Biochemist: The target is a type II toxin-antitoxin system RelE/ParE family toxin from Sphingobacteriaceae.

Target sequence: MKYSMAKTIVWSESAKIDLIAIKAFFDNRNKSSIYSTKLLKTIRNSARLIEKYPDAGIDTNIVGLQGLIAGNYILFFRHKENYILILTVWDSRRNPEQLESILRR

Starting minibinder: SRREREELRRYLEREKRVMRERLEGLSPEIRRRFRRRLDRIFEMLDSGAPEGDVLRRFQELQREVLEEVRRAAAQ

Predicted structure:
Amino acid sequence: MKYSMAKTIVWSESAKIDLIAIKAFFDNRNKSSIYSTKLLKTIRNSARLIEKYPDAGIDTNIVGLQGLIAGNYILFFRHKENYILILTVWDSRRNPEQLESILRR
Amino acid sequence: SRREREELRRYLEREKRVMRERLEGLSPEIRRRFRRRLDRIFEMLDSGAPEGDVLRRFQELQREVLEEVRRAAAQ
């Protein structure tokens, strides 16, 4: 039996921390989890598009690093041999100079 | 597949709304230019163009909108 396997998405620890911080921010600001729950679902659903269309990402000026835009956020990711690693969930309104220091880890 | 196309369309419709909100603070000329490009991308989807190509073009448009918003904010 022959299997054709799409690369799976793996969320780095830094990206998981980013999601937790995003949720906490909106839950505190809105005094409700309604918006943050919808936002995180949207971000996770957008990540599945990277699995389906791995070549559709935007190139960056950092070698091997691509992005997928989801609302006010950019999912930065790298292709690994057997999986796609999401390195960070970046707020597109933040100072881009901070991005390189986050991605060094 | 039909399910994959529906998932892509839902993403594009959601992101179109976000993009339109970002454009509200920009000149009418800029808004018209981006809206025309957005319409062409949806025409590609509706006419059966390869979904990866549709998504890539949409992502390129999104990046250009973000750059335009940043440029306007720098004024």

Structural biologist: Every structure and binding effect we discuss is a computational prediction, not a measurement.

Biochemist: The first step makes Arg56Lys and Glu67Ile in the binder's third helix. What happens?

Structural biologist: Predicted affinity increases, so this becomes the template. Like the arginine, Lys56 lies against the target's Ala56 and hydrogen-bonds to its Gly57 backbone, though the bond to its Asp55 backbone is absent here. Glu67 has no steady partner, while Ile67 grazes the target's Glu100. Removing an acid near another acid may help, but this step cannot separate the two substitutions.

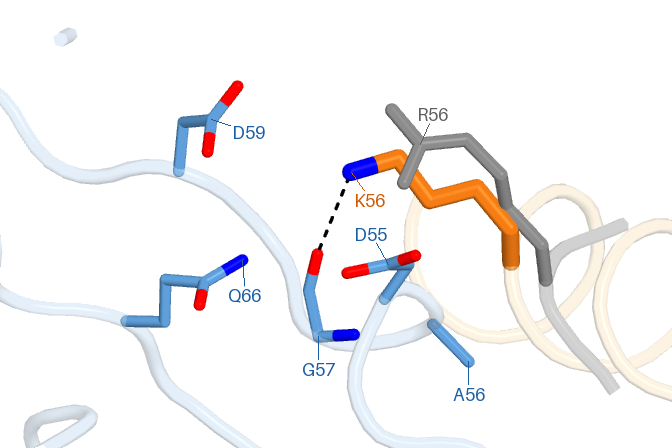
Arg56Lys near the target's Asp55, Ala56 and Gly57, with the old side chain gray, the new one orange and target residues blue. Only one of the repeated predictions is pictured each time, with dashes for its possible hydrogen bonds; the description keeps to bonds found in a majority of the models.

Biochemist: What about Gly52Leu, in the same helix?

Structural biologist: It is predicted to impair binding. Glycine only brushes the target's Tyr53 and Ala56, whereas leucine presses against both, plus Tyr3 and Asp55. However, the binder's Lys56 loses its bond to the target's Gly57 backbone, so the added bulk may hold the helix off this loop.

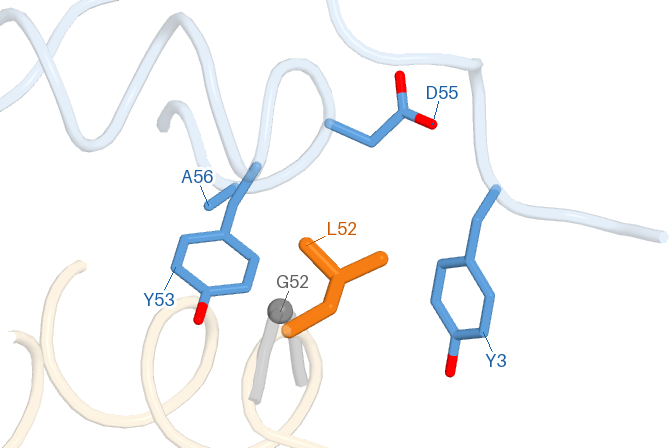
Gly52Leu with the target's Tyr3, Tyr53, Asp55 and Ala56.

Biochemist: And Arg63Leu, further along that helix?

Structural biologist: That comes out far behind in the prediction. Arginine lies against the target's Ile58 and Leu103 and hydrogen-bonds to the Leu103 backbone. Leucine keeps those nonpolar contacts but cannot make the bond, which seems to matter more than relieving the like-charge approach to the target's Arg105.

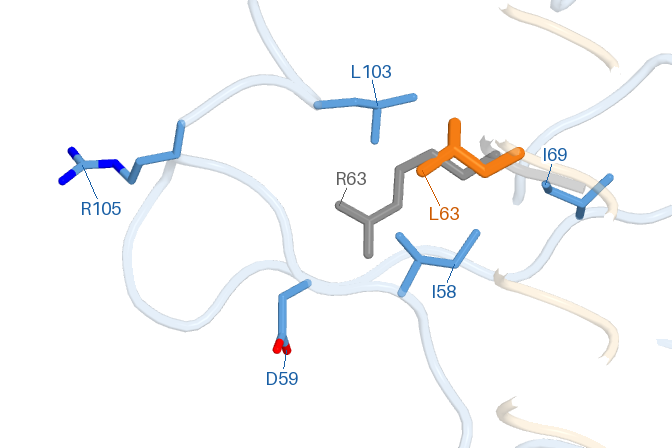
Arg63Leu among the target's Ile58, Leu103 and Arg105.

Biochemist: How does Glu51Leu fare, near the start of the third helix?

Structural biologist: The predicted effect is positive, and Leu51 joins the template. Glutamate both touches and hydrogen-bonds to the target's Tyr53; leucine simply rests against it. An aromatic ring plausibly suits a nonpolar neighbor better than a charge that must shed water. The binder's Leu66 also picks up the target's Leu103.

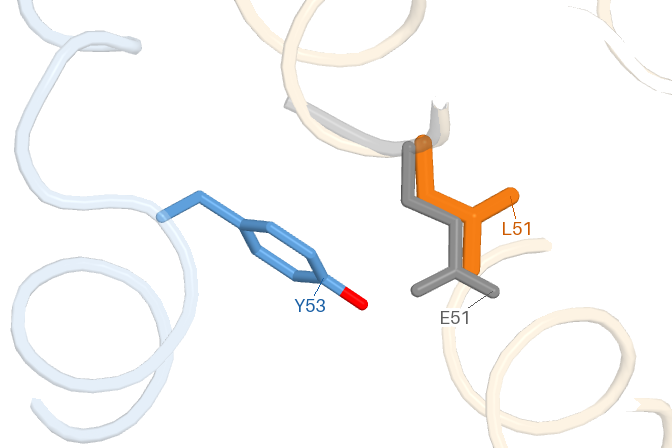
Glu51Leu beside the target's Tyr53.

Biochemist: What do Lys56Arg and Gln59Asn do together?

Structural biologist: Predicted affinity is essentially unchanged, so the template stays. Arg56 makes the same contacts as lysine. Gln59 lies along the target's Leu68 and Ile69, bonding to the Ile69 backbone. The shorter asparagine keeps that bond and adds others to the target's Ala56 and Gly67 backbones, without any net benefit for the pair.

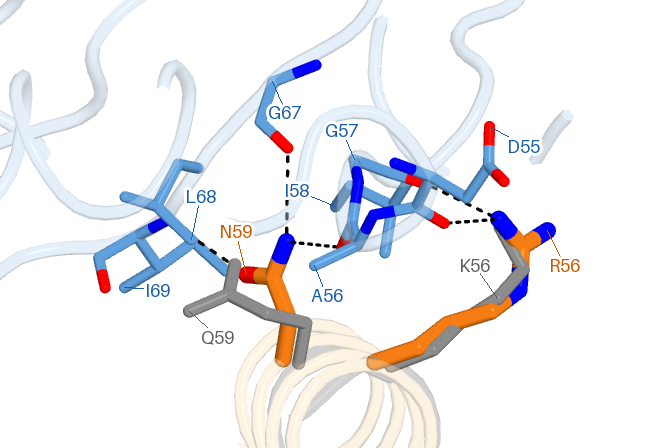
Gln59Asn and Lys56Arg with the target's Asp55, Ala56, Gly57, Gly67 and Ile69.

Biochemist: Next are Arg63Val and Arg71Glu, toward the binder's C-terminus.

Structural biologist: The pair is predicted to impair binding severely. Val63 still touches the target's Ile58 and Leu103 but loses arginine's bonds to the Asp59 and Leu103 backbones. Glu71 turns a repulsion with the target's Arg104 into a salt bridge, yet sits near its like-charged Glu100. Either substitution could contribute.

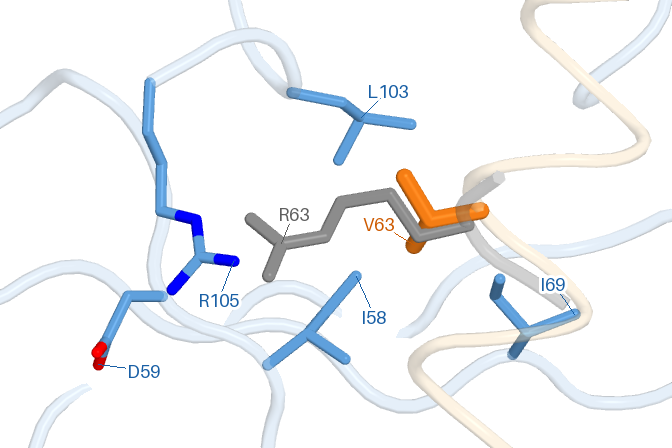
Arg63Val with the target's Ile58, Asp59, Leu103 and Arg105.

Biochemist: Does Glu60Asn, midway along the third helix, make a difference?

Structural biologist: The predicted effect is neutral, and the template keeps glutamate. Glu60 rests against the target's Ile58, while asparagine scarcely reaches it, suggesting that this contact contributes little.

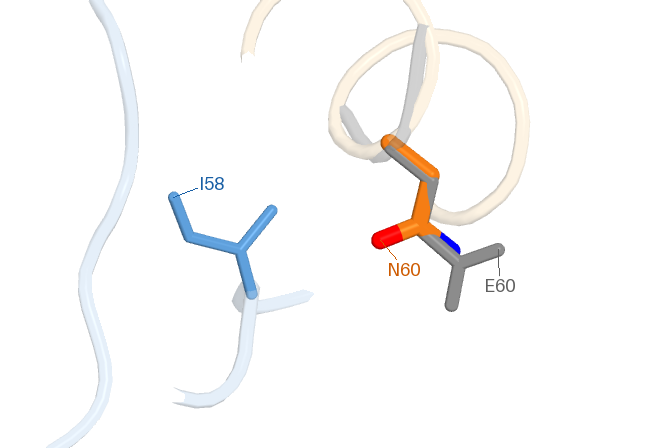
Glu60Asn next to the target's Ile58.

Biochemist: Suppose Leu51Glu and Lys56Arg restore both starting residues?

Structural biologist: Predicted affinity decreases. Glu51 regains its hydrogen bond to the target's Tyr53, and Arg56 bonds to the target's Asp55 backbone but not to Gly57. The result fits the earlier preference for leucine at binder position 51, although both positions change here.

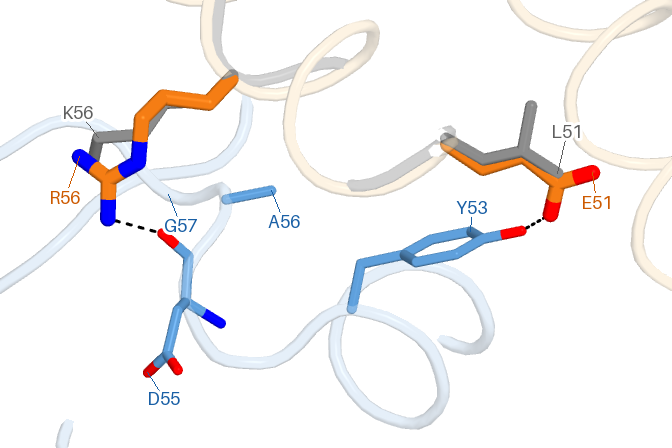
Leu51Glu and Lys56Arg with the target's Tyr53, Asp55, Ala56 and Gly57.

Biochemist: Over in the first helix, what does Tyr11Phe do?

Structural biologist: It is predicted to improve binding and enters the template. Both rings sit against the target's Leu49, but phenylalanine lacks the hydroxyl that bonds to the target's Ile69 backbone. That bond may not repay the cost of taking a polar group out of water.

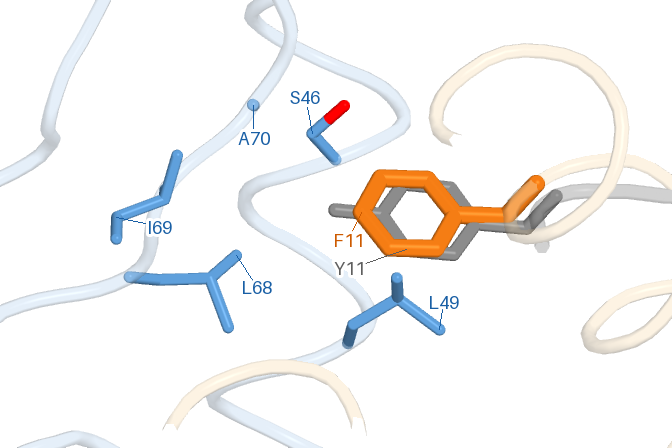
Tyr11Phe near the target's Ser46, Leu49 and Ile69.

Biochemist: How about Gln59Asn combined with Arg70Ala?

Structural biologist: This combination comes out behind in the prediction. Asn59 again bonds to the target's Ala56, Gly67 and Ile69 backbones. Arg70, late in the third helix, forms salt bridges with the target's Glu97 and Glu100; alanine gives these up while still touching Pro96 and Glu100. The pair alone cannot tell us which substitution is responsible.

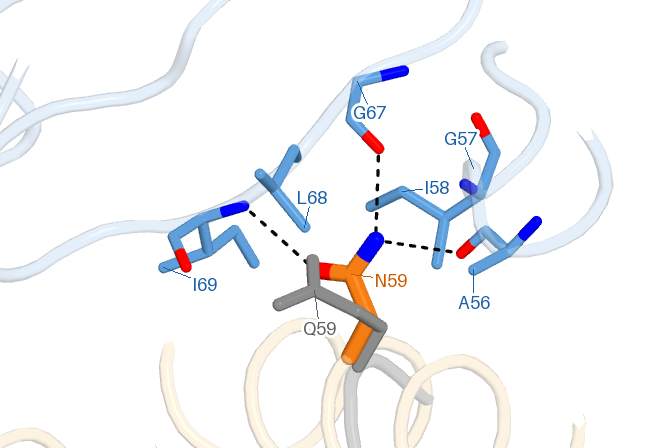
Gln59Asn with the target's Ala56, Gly67, Leu68 and Ile69.

Biochemist: What follows from Leu55Gly, in the third helix?

Structural biologist: Predicted affinity decreases sharply. Leucine nestles against the target's Tyr53 and Ala56, whereas glycine hardly reaches Ala56. That probably leaves a gap in a hydrophobic patch, and glycine's flexibility may also weaken the helix.

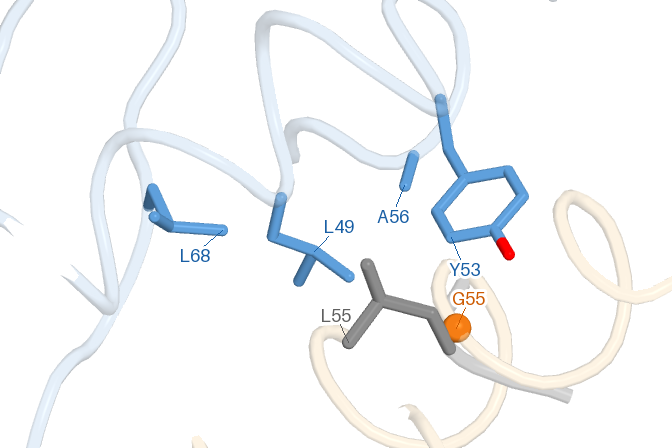
Leu55Gly with the target's Leu49, Tyr53, Ala56 and Leu68.

Biochemist: And Leu66Lys, further down that helix?

Structural biologist: The predicted effect is negative. Leucine touches the target's Leu103, while lysine shifts to its Ile69 and finds no salt bridge. An unpaired charge is likely to be costly among these nonpolar side chains.

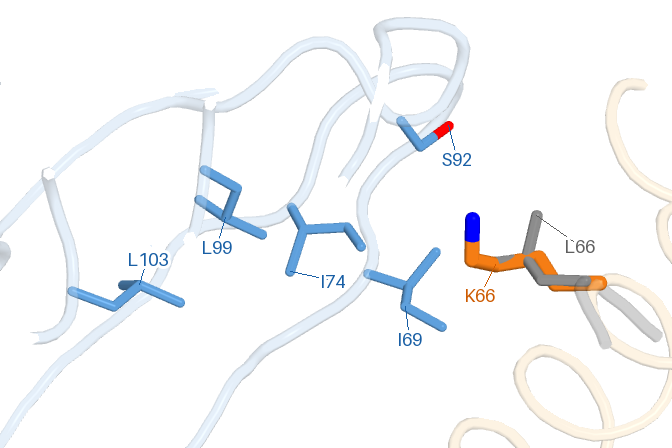
Leu66Lys among the target's Ile69, Ile74, Leu99 and Leu103.

Biochemist: What does Lys56Arg do by itself?

Structural biologist: It comes out level in the prediction, so lysine stays. Arginine keeps the contact with the target's Ala56 but here lacks lysine's bonds to the Asp55 and Gly57 backbones. This indifference hints that Glu67Ile supplies the first step's gain, though the template has changed since then.

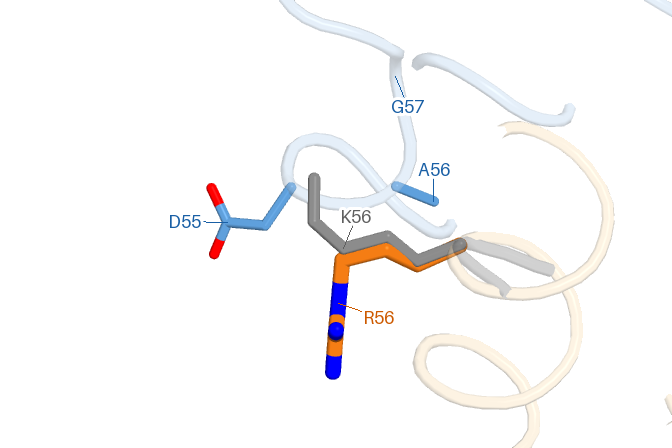
Lys56Arg beside the target's Asp55, Ala56 and Gly57.

Biochemist: And Arg70Ala alone?

Structural biologist: Predicted affinity holds about steady, and the template keeps arginine. Alanine touches the target's Pro96 but loses the salt bridges to Glu97 and Glu100, while the binder's Ile67 settles against the target's Glu100 and Leu103. Those bridges may be worth little, or the new contacts may compensate. The earlier setback alongside Gln59Asn therefore cannot be pinned on Arg70Ala alone.

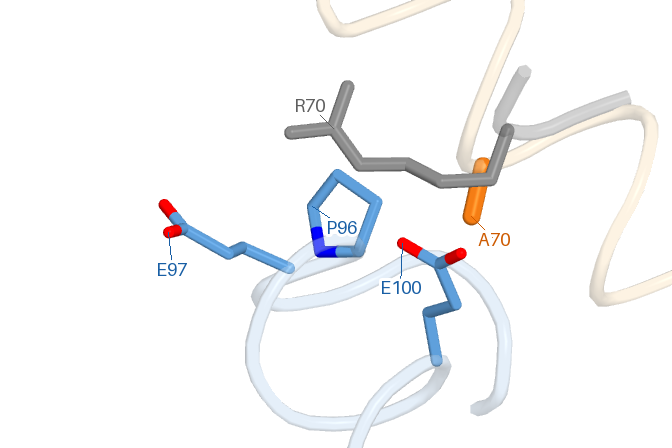
Arg70Ala with the target's Pro96, Glu97 and Glu100.

Biochemist: Back in the first helix, what about Phe11Gln with Glu15Ser?

Structural biologist: Together they are predicted to impair binding. Gln11 still meets the target's Leu49, but offers a polar amide in place of the ring. Glu15 lies against the target's Ala70 and bonds to its Gly71 backbone, whereas the short serine finds no lasting partner. Either change could explain the decline.

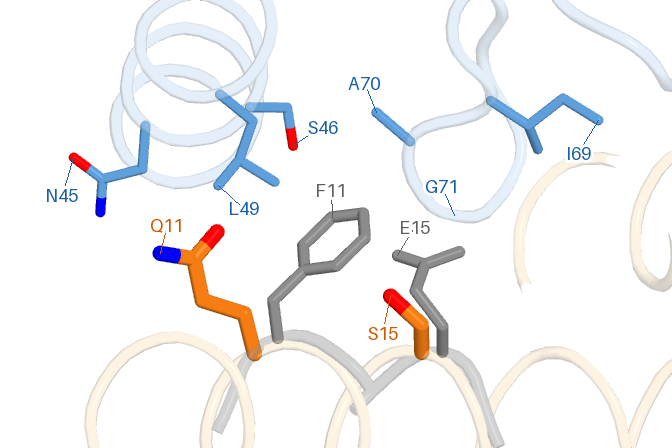
Phe11Gln and Glu15Ser near the target's Leu49, Ala70 and Gly71.

Biochemist: How does Gln59Arg turn out?

Structural biologist: It falls far behind in the prediction. Glutamine fits against the target's Leu68 and Ile69 and bonds to the Ile69 backbone. Arginine cannot be placed reliably, so its contacts offer no explanation; it may simply be too long and charged for the site.

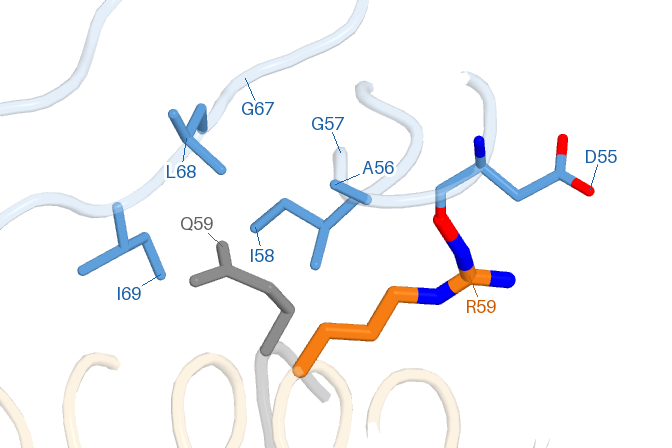
Gln59Arg with the target's Ala56, Ile58, Leu68 and Ile69.

Biochemist: And Gln59Val at the same position?

Structural biologist: The predicted effect is strongly negative. Valine touches the target's Ile58 but loses Leu68 and Ile69, including the backbone bond. The binder's Lys56 also lets go of the target's Gly57. A short, branched side chain apparently supplies neither the reach nor the hydrogen bonding of an amide.

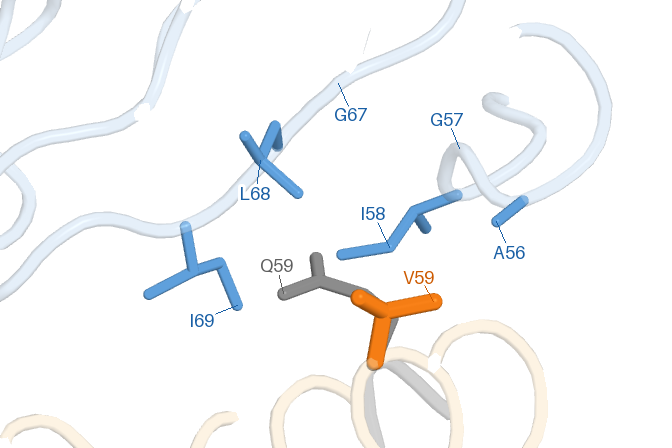
Gln59Val with the target's Ile58, Leu68 and Ile69.

Biochemist: What happens when Glu60Asp accompanies Arg63Val?

Structural biologist: Predicted affinity hardly moves, and the template stands. Asp60 loses the salt bridge that Glu60 makes with the target's Arg105 in this template, and only skims its Ile58. Val63 touches the target's Ile58 and Leu103, giving up both the Leu103 backbone bond and the repulsion with Arg105. The contacts don't explain why losing Arg63 is tolerated here, but it cannot be called indispensable.

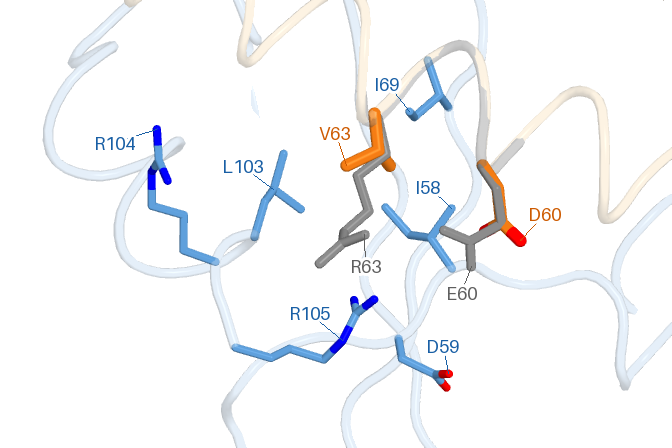
Arg63Val and Glu60Asp with the target's Ile58, Leu103 and Arg105.

Biochemist: What about Gln59Phe together with Gln62Trp?

Structural biologist: Predicted affinity decreases. Phe59 keeps contact with the target's Leu68 and Ile69, and Trp62 with Ile69, but each loses its glutamine's bond to the Ile69 backbone. Aromatic surface seems not to replace those bonds, although the separate effects are unknown.

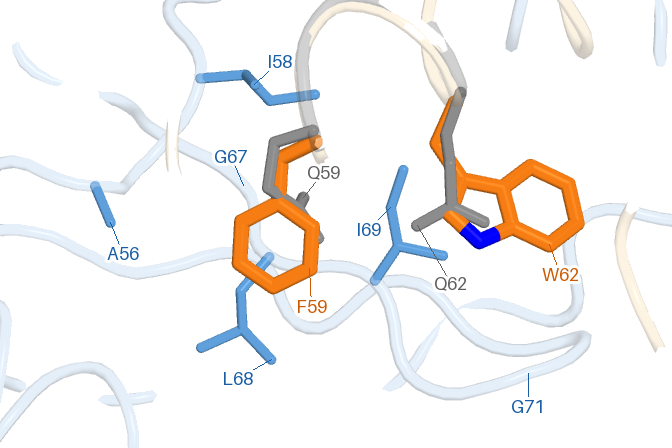
Gln59Phe and Gln62Trp with the target's Leu68, Ile69 and Gly71.

Biochemist: Which design is best overall?

Structural biologist: The template carrying Tyr11Phe, Glu51Leu, Arg56Lys and Glu67Ile. It comes out far ahead of the start in the prediction, with a confidently modelled interface.

Final sequence: SRREREELRRFLEREKRVMRERLEGLSPEIRRRFRRRLDRIFEMLDSGAPLGDVLKRFQELQREVLIEVRRAAAQ

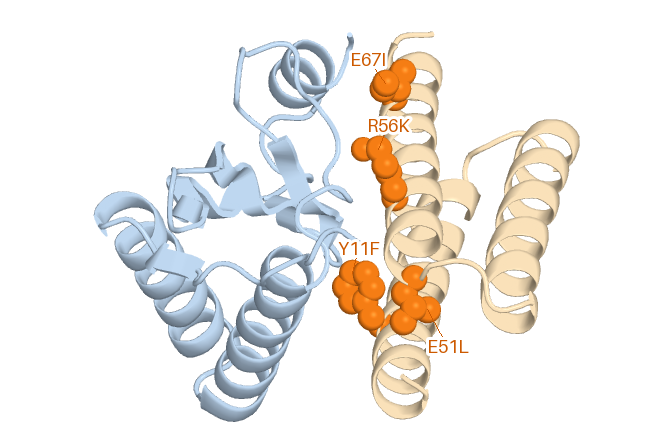
The whole final complex, with the target pale blue, the binder pale orange and side chains that differ from the start as orange spheres.

Biochemist: So what does this target want from a binder?

Structural biologist: The predictions favor nonpolar side chains at its hydrophobic patches: the binder's Phe11 against the target's Leu49, the binder's Leu51 and Leu55 at the target's Tyr53, and the binder's Leu66 by the target's Leu103. They also favor an amide at binder position 59, preferably glutamine, bonding to the target's Ile69 backbone. The binder's Gln62 and Glu15 reach target backbone too, though neither is changed alone. Arginine is the safer choice at binder position 63, with one tolerated exception, while position 56 accepts lysine or arginine, and positions 60 and 70 allow some variation.

In the binder, the predictions argue against leucine's bulk at 52, glycine at 55, lysine at 66, and arginine or valine at 59. Extra hydrogen bonds are no guarantee of progress: at binder positions 11 and 51, trading one for a plain nonpolar contact is predicted to improve binding.